Q: The target is the UPF0122 protein HNR45_001064 from Negativicoccus succinicivorans, possibly just one domain of it: MELKKLVWHGELLATYGALLAERPRQCMELYYNDDYTLAEIADRLGVSRQAVHDNLQRALRDLEQYEAALKLVEDQKRRREVMARMEGDLPPAFLQKWQTEWKILSGKESTWHLKV

The starting design is a 65-residue minibinder: SSFEEIIDDLAKMVLQEVLVGGLNWSPEEIKDAVKRFASIFIGEELSEEEKRMVDEKVDELLSFI

Computed backbone of the complex, before any changes:
């Protein structure tokens, strides 16, 4: 149960992190991505432990608000599966065409094939 | 699912890729991408009304950020 919550917060950060204010984002990245303690984050950023805690709580509140409005993470697996299964009526995978077009439009590889 | 549901899914997929990738895309670039993927998904060019549906959906999503 606690692992699923940790994973959930990590997915929210990975998706919406660019929308966070700088200090809340820095705190979240150190805590969730780099496994820093609050004390270590406080020392690294030159702020109090209470300020780190407040920044983490602000960031989580903002991430949850973005997800409540947008739902990008909640249903992403379902959306990927629906799009992949629709290929039965089309030539090879809509997701393959997605990868090709995304690369053309963005210059980057799509994240849709990032798996274990 | 209806065209509205398809547009909702595709717009969210594009927005998610933009956010995760750290891309500095304009609303117009996002709308253009969603229109391209919608046309590919349904196998035909979008009508003008379908294009407006995309524009409205993207504007709605962006209003939350």
């Amino acid at each position: 149960m606690e692992l699923k919550k940790l994973v959930w917060h990590g997915e929210l950060l990975a998706t919406y992190g660019a929308l966070l204010a700088e200090r809340p984002r820095q705190c979240m990245e150190l805590y969730y991505n780099d496994d820093y303690t609050l004390a270590e984050i406080a020392d690294r950023l030159g702020v109090s432990r209470q300020a780190v805690h407040d920044n983490l709580q602000r960031a989580l509140r903002d991430l949850e608000q973005y997800e409540a409005a947008l739902k990008l993470v909640e249903d992403q697996k379902r959306r990927r599966e629906v799009m992949a299964r629709m290929e039965g009526d089309l030539p090879p995978a809509f997701l393959q065409k997605w990868q090709t077009e995304w690369k053309i439009l963005s210059g980057k590889e799509s994240t849709w094939h990032l798996k274990v | 699912s209806s065209f509205e549901e398809i547009i909702d899914d595709l717009a969210k997929m594009v927005l998610q890729e933009v956010l995760v990738g750290g891309l500095n895309w304009s609303p117009e670039e996002i709308k253009d991408a969603v229109k391209r993927f919608a046309s590919i998904f349904i196998g035909e060019e979008l009508s003008e009304e379908e294009k407006r549906m995309v524009d409205e959906k993207v504007d709605e999503l962006l209003s939350f950020i």

How does it sit?

A: Its three helices meet a largely helical surface. On helix 1, binder L10 and M13 lie against target M83, and binder D9 forms a salt bridge with target R78. Helix 2 brings binder F37 and F41 against target F94, while helix 3 rests on target L70. These structures, like every gain, loss or tie discussed here, are computed rather than measured.

Q: With that as the parent sequence, what does G21→F + F37→M do?

A: Binder G21, on helix 1, makes a backbone hydrogen bond to target K108, and binder F37 nestles among target F94, W98, E101, W102 and L105. The candidate is about level by the score, so the parent sequence stays. The new phenylalanine touches target K108 and T111, while methionine keeps only target W98 and E101. A gain may offset a loss.

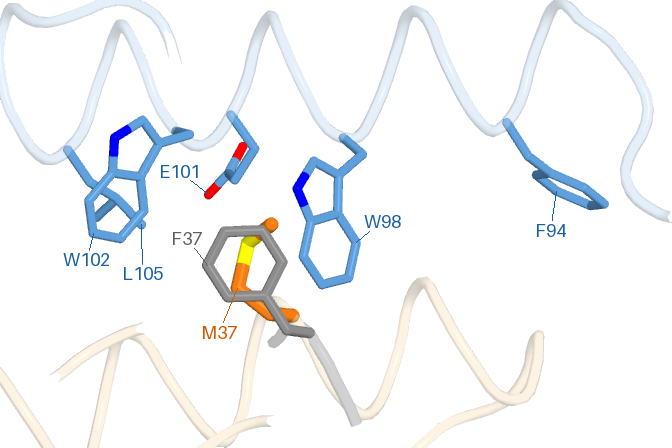
F37→M near target F94, W98 and W102, with the old side chain gray, the new one orange and target residues blue. These views use one predicted model apiece and draw its polar contacts as dashes; the text follows the consensus of the predictions, so the two can differ.

Q: What about D9→Y + F41→Y?

A: Binder D9 pairs with target R78 and leans on target R79; binder F41 touches target M83, M86 and F94. The pair is predicted to weaken binding greatly. Binder Y9 meets target V82 instead, and binder Y41 trades target M83 for L90. Losing the salt bridge could be costly, as could placing a hydroxyl among nonpolar groups.

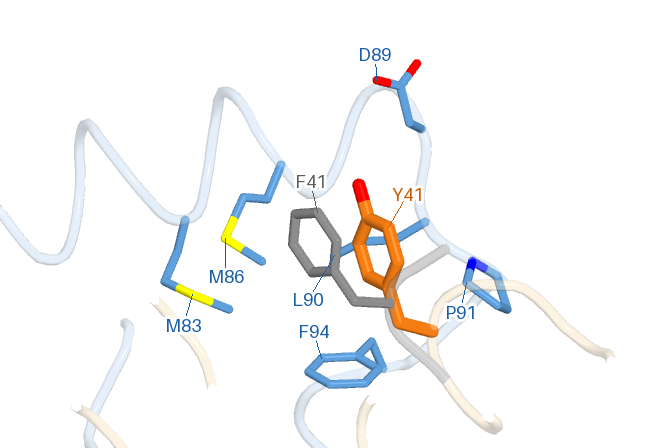
F41→Y beside target M83, M86, L90 and F94.

Q: And G21→W + F41→V?

A: This replaces the glycine bonded to target K108 and the ring against target M83, M86 and F94. By the score, it is far inferior. Tryptophan touches target K108 and bonds to the backbone of target E109, but valine reaches only target L90 and F94. It may be too short to cover the methionines.

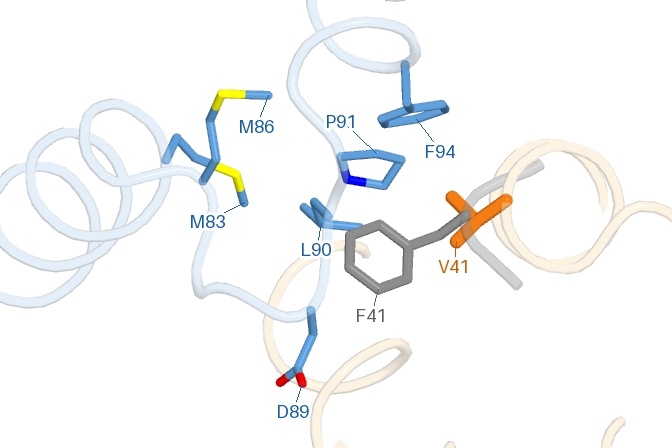
F41→V beside target M83, M86, L90 and F94.

Q: How does Q16→I + I40→G fare?

A: Binder Q16, on helix 1, touches target L72 and hydrogen-bonds to target Q76; binder I40, on helix 2, contacts target F94, K97 and E101. Binding is predicted to weaken sharply, and no reliable pose emerges. Isoleucine cannot make that side-chain bond, and glycine tends to loosen helices, so either might contribute.

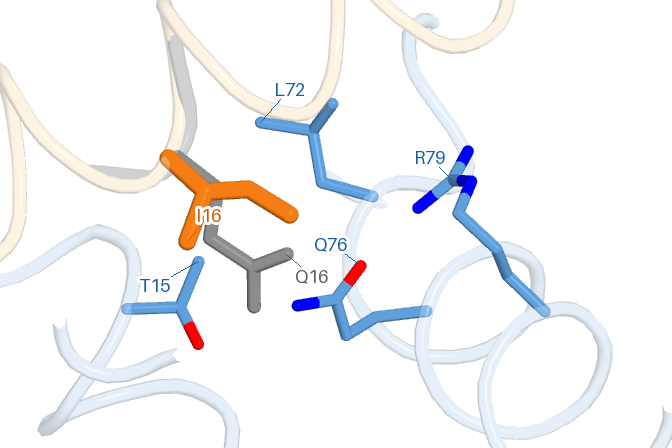
Q16→I near target T15, L72 and Q76.

Q: What happens with E17→W + L19→Q?

A: Both are on helix 1. Binder E17 hydrogen-bonds to target W98, S110 and T111, while binder L19 rests on the target's Y16 and L19. This candidate is far inferior by the score and cannot be placed with confidence. Bulk at 17 or polarity at 19 could be responsible.

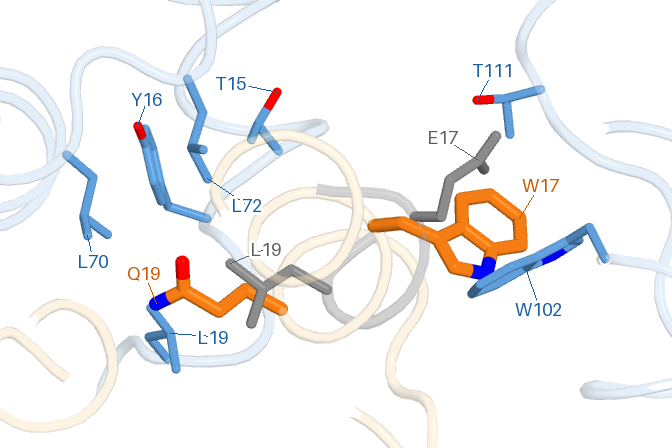
E17→W + L19→Q laid onto the earlier pose, near target Y16, L19, W102 and T111.

Q: And L10→K + E17→V?

A: Binder L10 lies against target M83 and F94, and binder E17 holds those same hydrogen bonds. The changes are predicted to weaken binding severely, leaving the pose uncertain. Lysine may bring charge into an oily patch, and valine is a poor helix former.

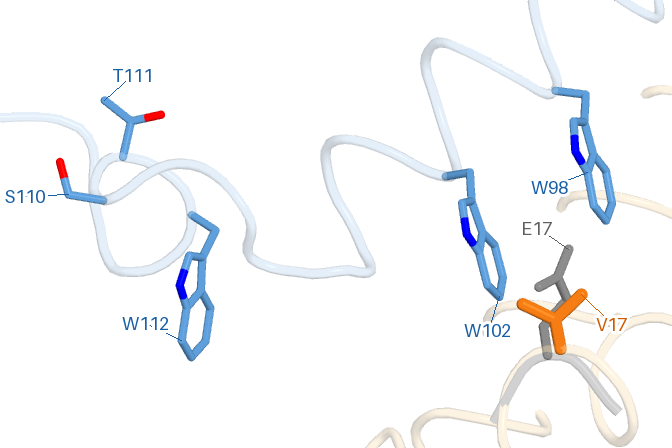
E17→V near target W98, W102, S110 and T111.

Q: What does Q16→H + F64→K give?

A: Binder Q16 bonds to target Q76, and binder F64, on helix 3, covers target A69 and L70. The result is inferior by the score. Histidine keeps only target L72, while lysine retains both neighbours and bonds to the backbone of target A69. Losing the bond to target Q76 may matter, and the salt bridge to target R78 also disappears.

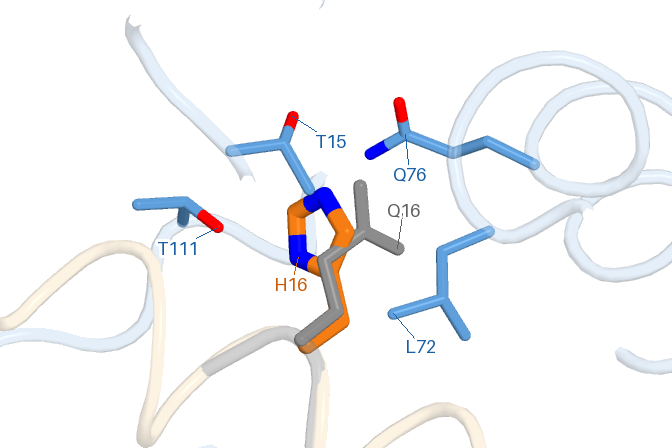
Q16→H near target T15, L72 and Q76.

Q: How about E17→I + L19→A?

A: The glutamate bonds to target W98, S110 and T111, and the leucine touches target Y16 and L19. Replacing them is predicted to weaken binding greatly. There is no trustworthy pose to inspect, but alanine plausibly leaves that hydrophobic patch uncovered, and branched isoleucine may fit poorly at 17.

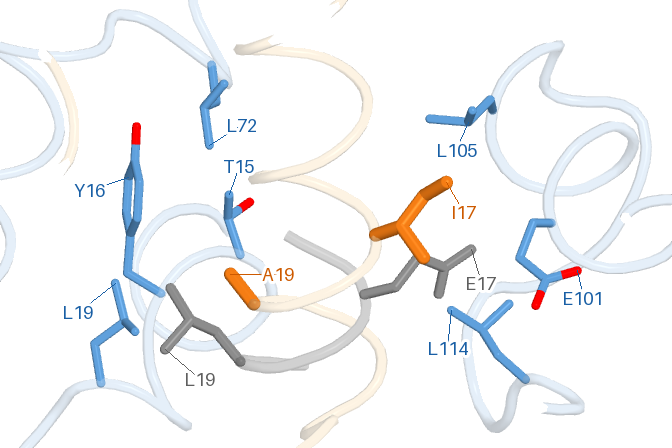
E17→I + L19→A near target T15, Y16, L19 and L105.

Q: And D9→E + F64→V?

A: Binder D9 pairs with target R78, and binder F64 sits on target A69 and L70. The score rates this inferior. Glutamate touches target R79 and V82 without forming the salt bridge, suggesting that geometry matters as well as charge. Valine keeps the ring's partners but offers them less surface.

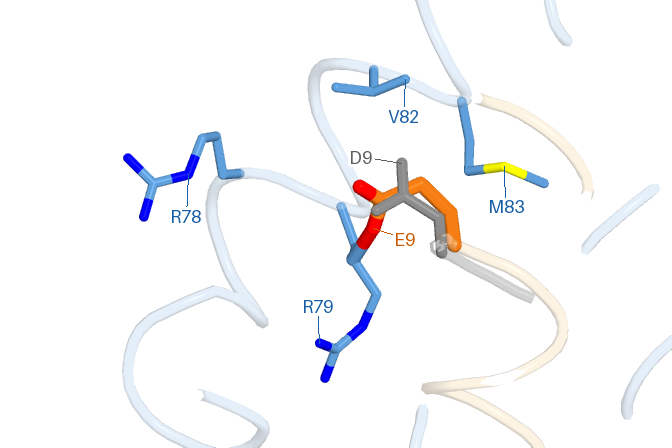
D9→E near target R78, R79 and V82.

Q: What about F3→L + A33→V?

A: Binder F3, on helix 1, has no consistent target contact, and binder A33, on helix 2, just grazes target L105. The pair is predicted to strengthen binding, and this candidate becomes the parent sequence. Neither new residue holds a steady contact, so the interface does not explain the gain.

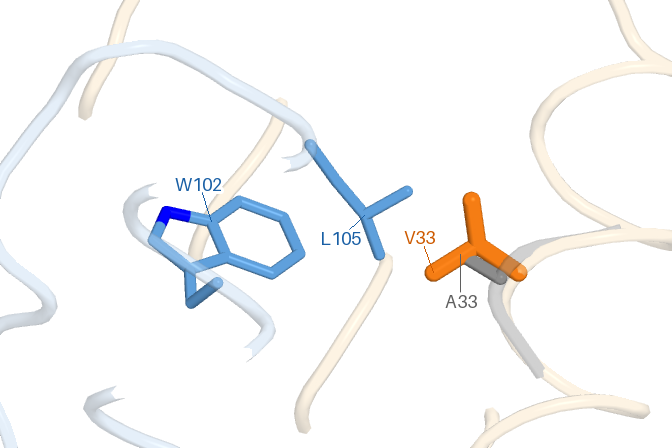
A33→V near target W102 and L105.

Q: From there, what does L10→P + L15→F do?

A: On helix 1, binder L10 touches target M83 and binder L15 touches target L72. The candidate is far inferior by the score, with no dependable placement. Proline probably disrupts the helix, though the larger ring might also crowd its neighbours.

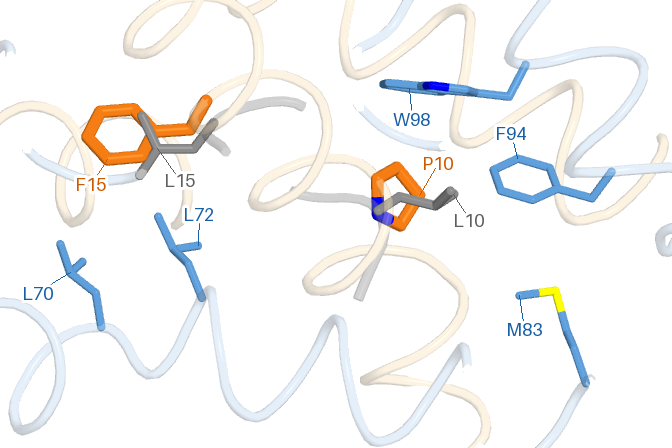
L10→P + L15→F near target L70, L72, M83 and F94.

Q: And Q16→Y + G21→Y?

A: Binder Q16 touches target L72 and bonds to target Q76; binder G21 now has no regular partner. Binding is predicted to weaken. The pose moves, with binder Y16 against target T15, L72 and Q76, and the backbone of binder Y21 bonded to target H113. These contacts may not repay the lost glutamine bond.

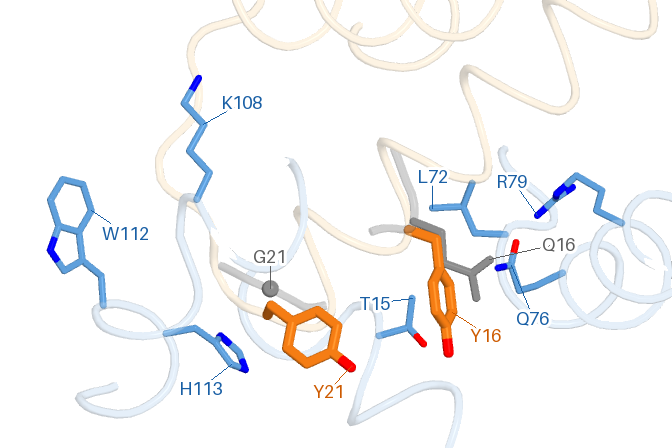
Q16→Y + G21→Y near target T15, L72, Q76 and H113.

Q: How does E17→M + F64→Y fare?

A: In this parent sequence, binder E17 touches only target W102, while binder F64 covers target A69 and L70. The candidate is superior by the score, and both changes carry forward. The binder settles differently: methionine meets target F94 and L105, tyrosine keeps the old ring's partners, and binder Q16 gains target T15. A flexible nonpolar chain plausibly suits 17, though neither change is tested alone.

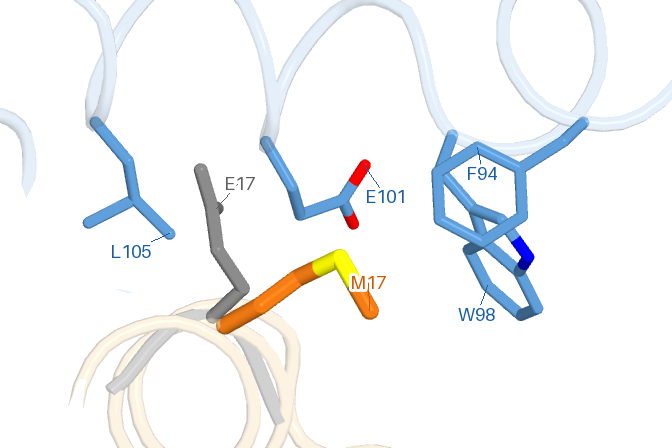
E17→M near target F94, W98 and L105, with the old binder laid onto the new pose.

Q: On that parent sequence, what about Q16→H + V33→A?

A: Binder Q16 now contacts target T15, L72 and L105 while bonding to target Q76; binder V33 brushes target F94. This is predicted to weaken binding. Histidine keeps those neighbours without the hydrogen bond, and alanine skims target W98. The missing bond is a possible cause, as is undoing the valine.

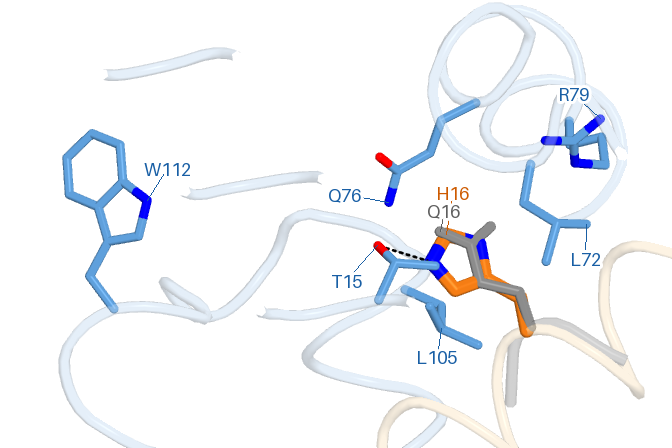
Q16→H among target T15, L72, Q76 and L105.

Q: And Q16→H + M17→E?

A: The glutamine bonds to target Q76, and the methionine lies on target F94 and L105. By the score, the candidate is far inferior. Histidine retains only target L72, while glutamate turns to target W102, S110 and T111, bonding to the latter two. Those bonds apparently cannot replace what the two positions give up.

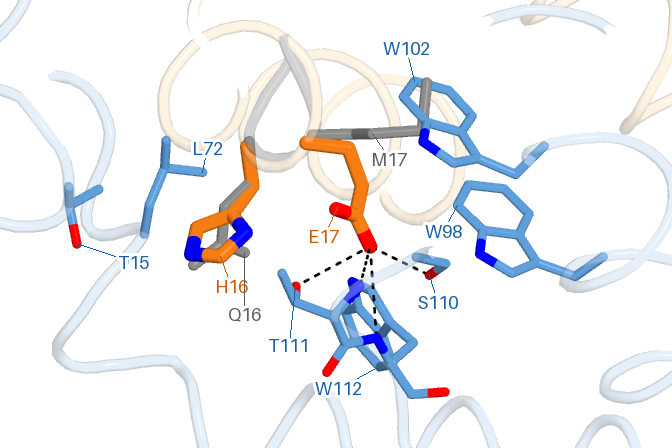
Q16→H + M17→E near target L72, W102, S110 and T111, with the old binder laid onto the new pose.

Q: What does Q16→H + G21→Q do?

A: Binder Q16 has its bond to target Q76, and binder G21 only just reaches target E101. Binding is predicted to weaken substantially. In a shifted pose, histidine touches target L72 and Q76 without bonding, and the new glutamine meets target K108. Both the lost bond and the shift could contribute.

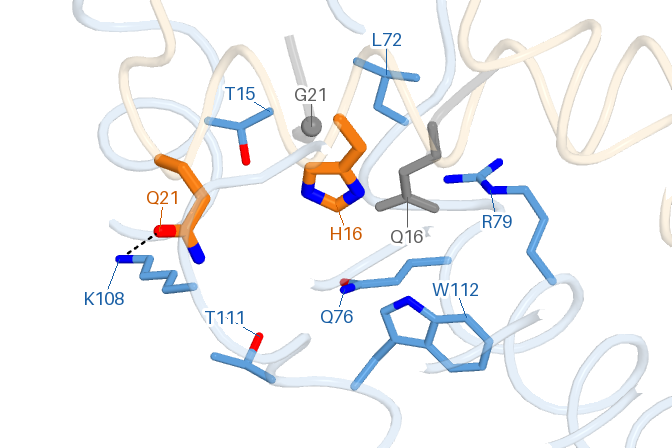
Q16→H + G21→Q near target L72, Q76 and K108.

Q: How about L10→N + M17→E?

A: Binder L10 now rests on target M86, and binder M17 on target F94 and L105. This pair is far inferior by the score. The binder moves, asparagine bonds to target W98, and glutamate to target S110 and T111. Binder D9 switches its salt bridge from target R78 to R79. Polar contacts seem a poor exchange for nonpolar packing here.

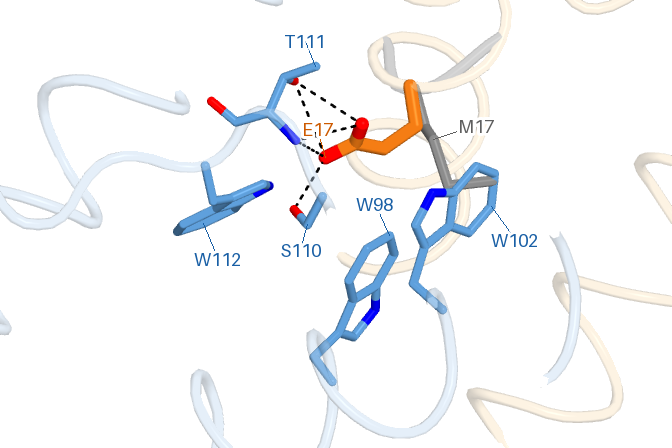
M17→E near target W98, S110 and T111, with the old binder laid onto the new pose.

Q: And Q16→H + K35→Y?

A: Binder Q16 bonds to target Q76, whereas binder K35, on helix 2, has no lasting target contact. The changes are predicted to weaken binding greatly. Histidine touches target T15, L72 and Q76 but makes no hydrogen bond, and tyrosine finds no steady partner. That points toward position 16, although tyrosine could affect the binder's own fold.

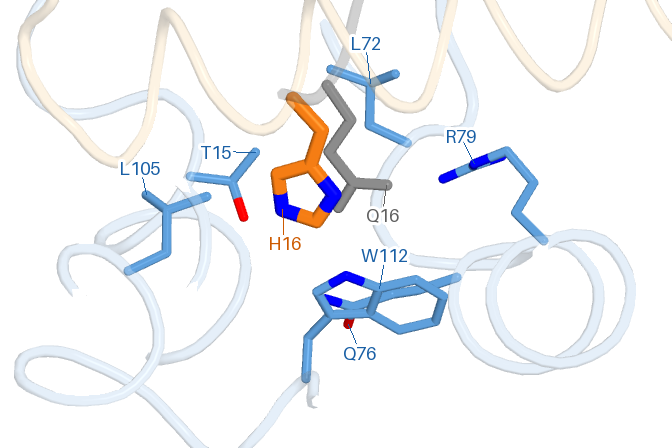
Q16→H near target T15, L72, Q76 and L105.

Q: What happens with M13→R + I65→R?

A: Binder M13 sits against target R79, V82 and M83, and binder I65, at the chain's end, against target L19 and L70. The candidate is far inferior by the score, and its pose is unresolved. Both arginines probably put charge onto hydrophobic surface, and the one at 13 may also be repelled by target R79.

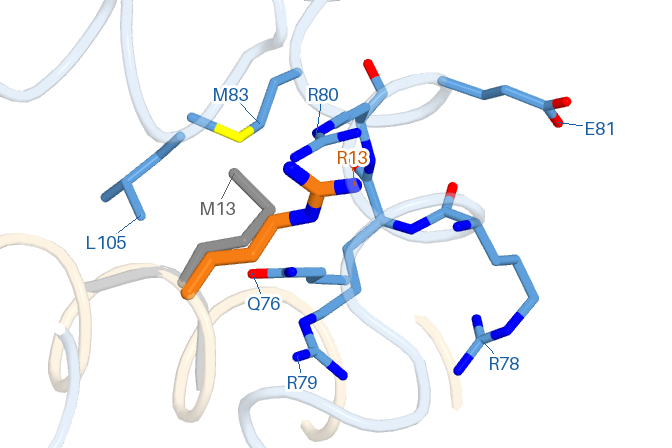
M13→R laid onto the earlier pose, near target R78, R79 and M83.

Q: Which design comes out best overall?

A: The one carrying F3→L + E17→M + A33→V + F64→Y. It is far superior to the start by the score, and its interface is predicted with confidence. Its sequence is: SSLEEIIDDLAKMVLQMVLVGGLNWSPEEIKDVVKRFASIFIGEELSEEEKRMVDEKVDELLSYI

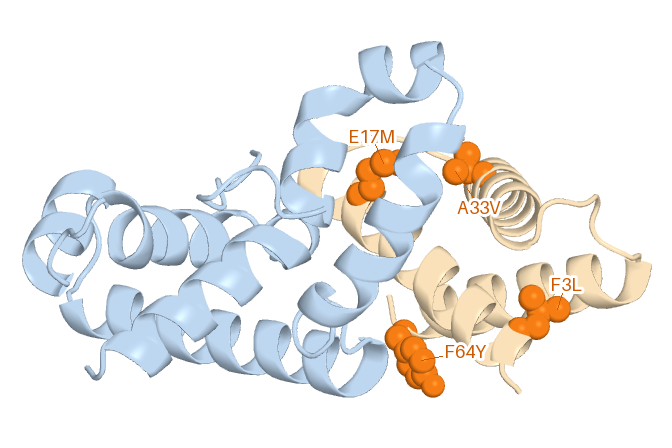
The whole final complex, with the target pale blue, the binder pale orange and side chains that differ from the start as orange spheres.

Q: So what does this target want from a binder?

A: The predictions favor a broad hydrophobic face with a few well-placed polar groups. On helix 1, that means nonpolar chains: binder L10 on target M86, binder M13 on target V82 and M83, flexible binder M17 on target F94 and L105, and binder L19 on target Y16 and L19. On helix 2, binder F37 and F41 supply rings around target M86, though methionine at 37 is tolerated in one early pairing. Near the chain's end, an aromatic at binder position 64 and nonpolar binder I65 cover target L70.

The favored polar partners are binder D9, salt-bridged to target R78, and binder Q16, hydrogen-bonded to target Q76. Every candidate replacing either is predicted to bind more weakly.

Because the changes come in pairs, individual preferences remain inferences. With that caution, the predictions favor avoiding charged or polar side chains at binder positions 10, 13, 19 and 65, smaller ones at 19, 41 and 64, tyrosine at 41, glutamate, tryptophan, valine or isoleucine at 17, and new prolines or glycines within the contacting helices.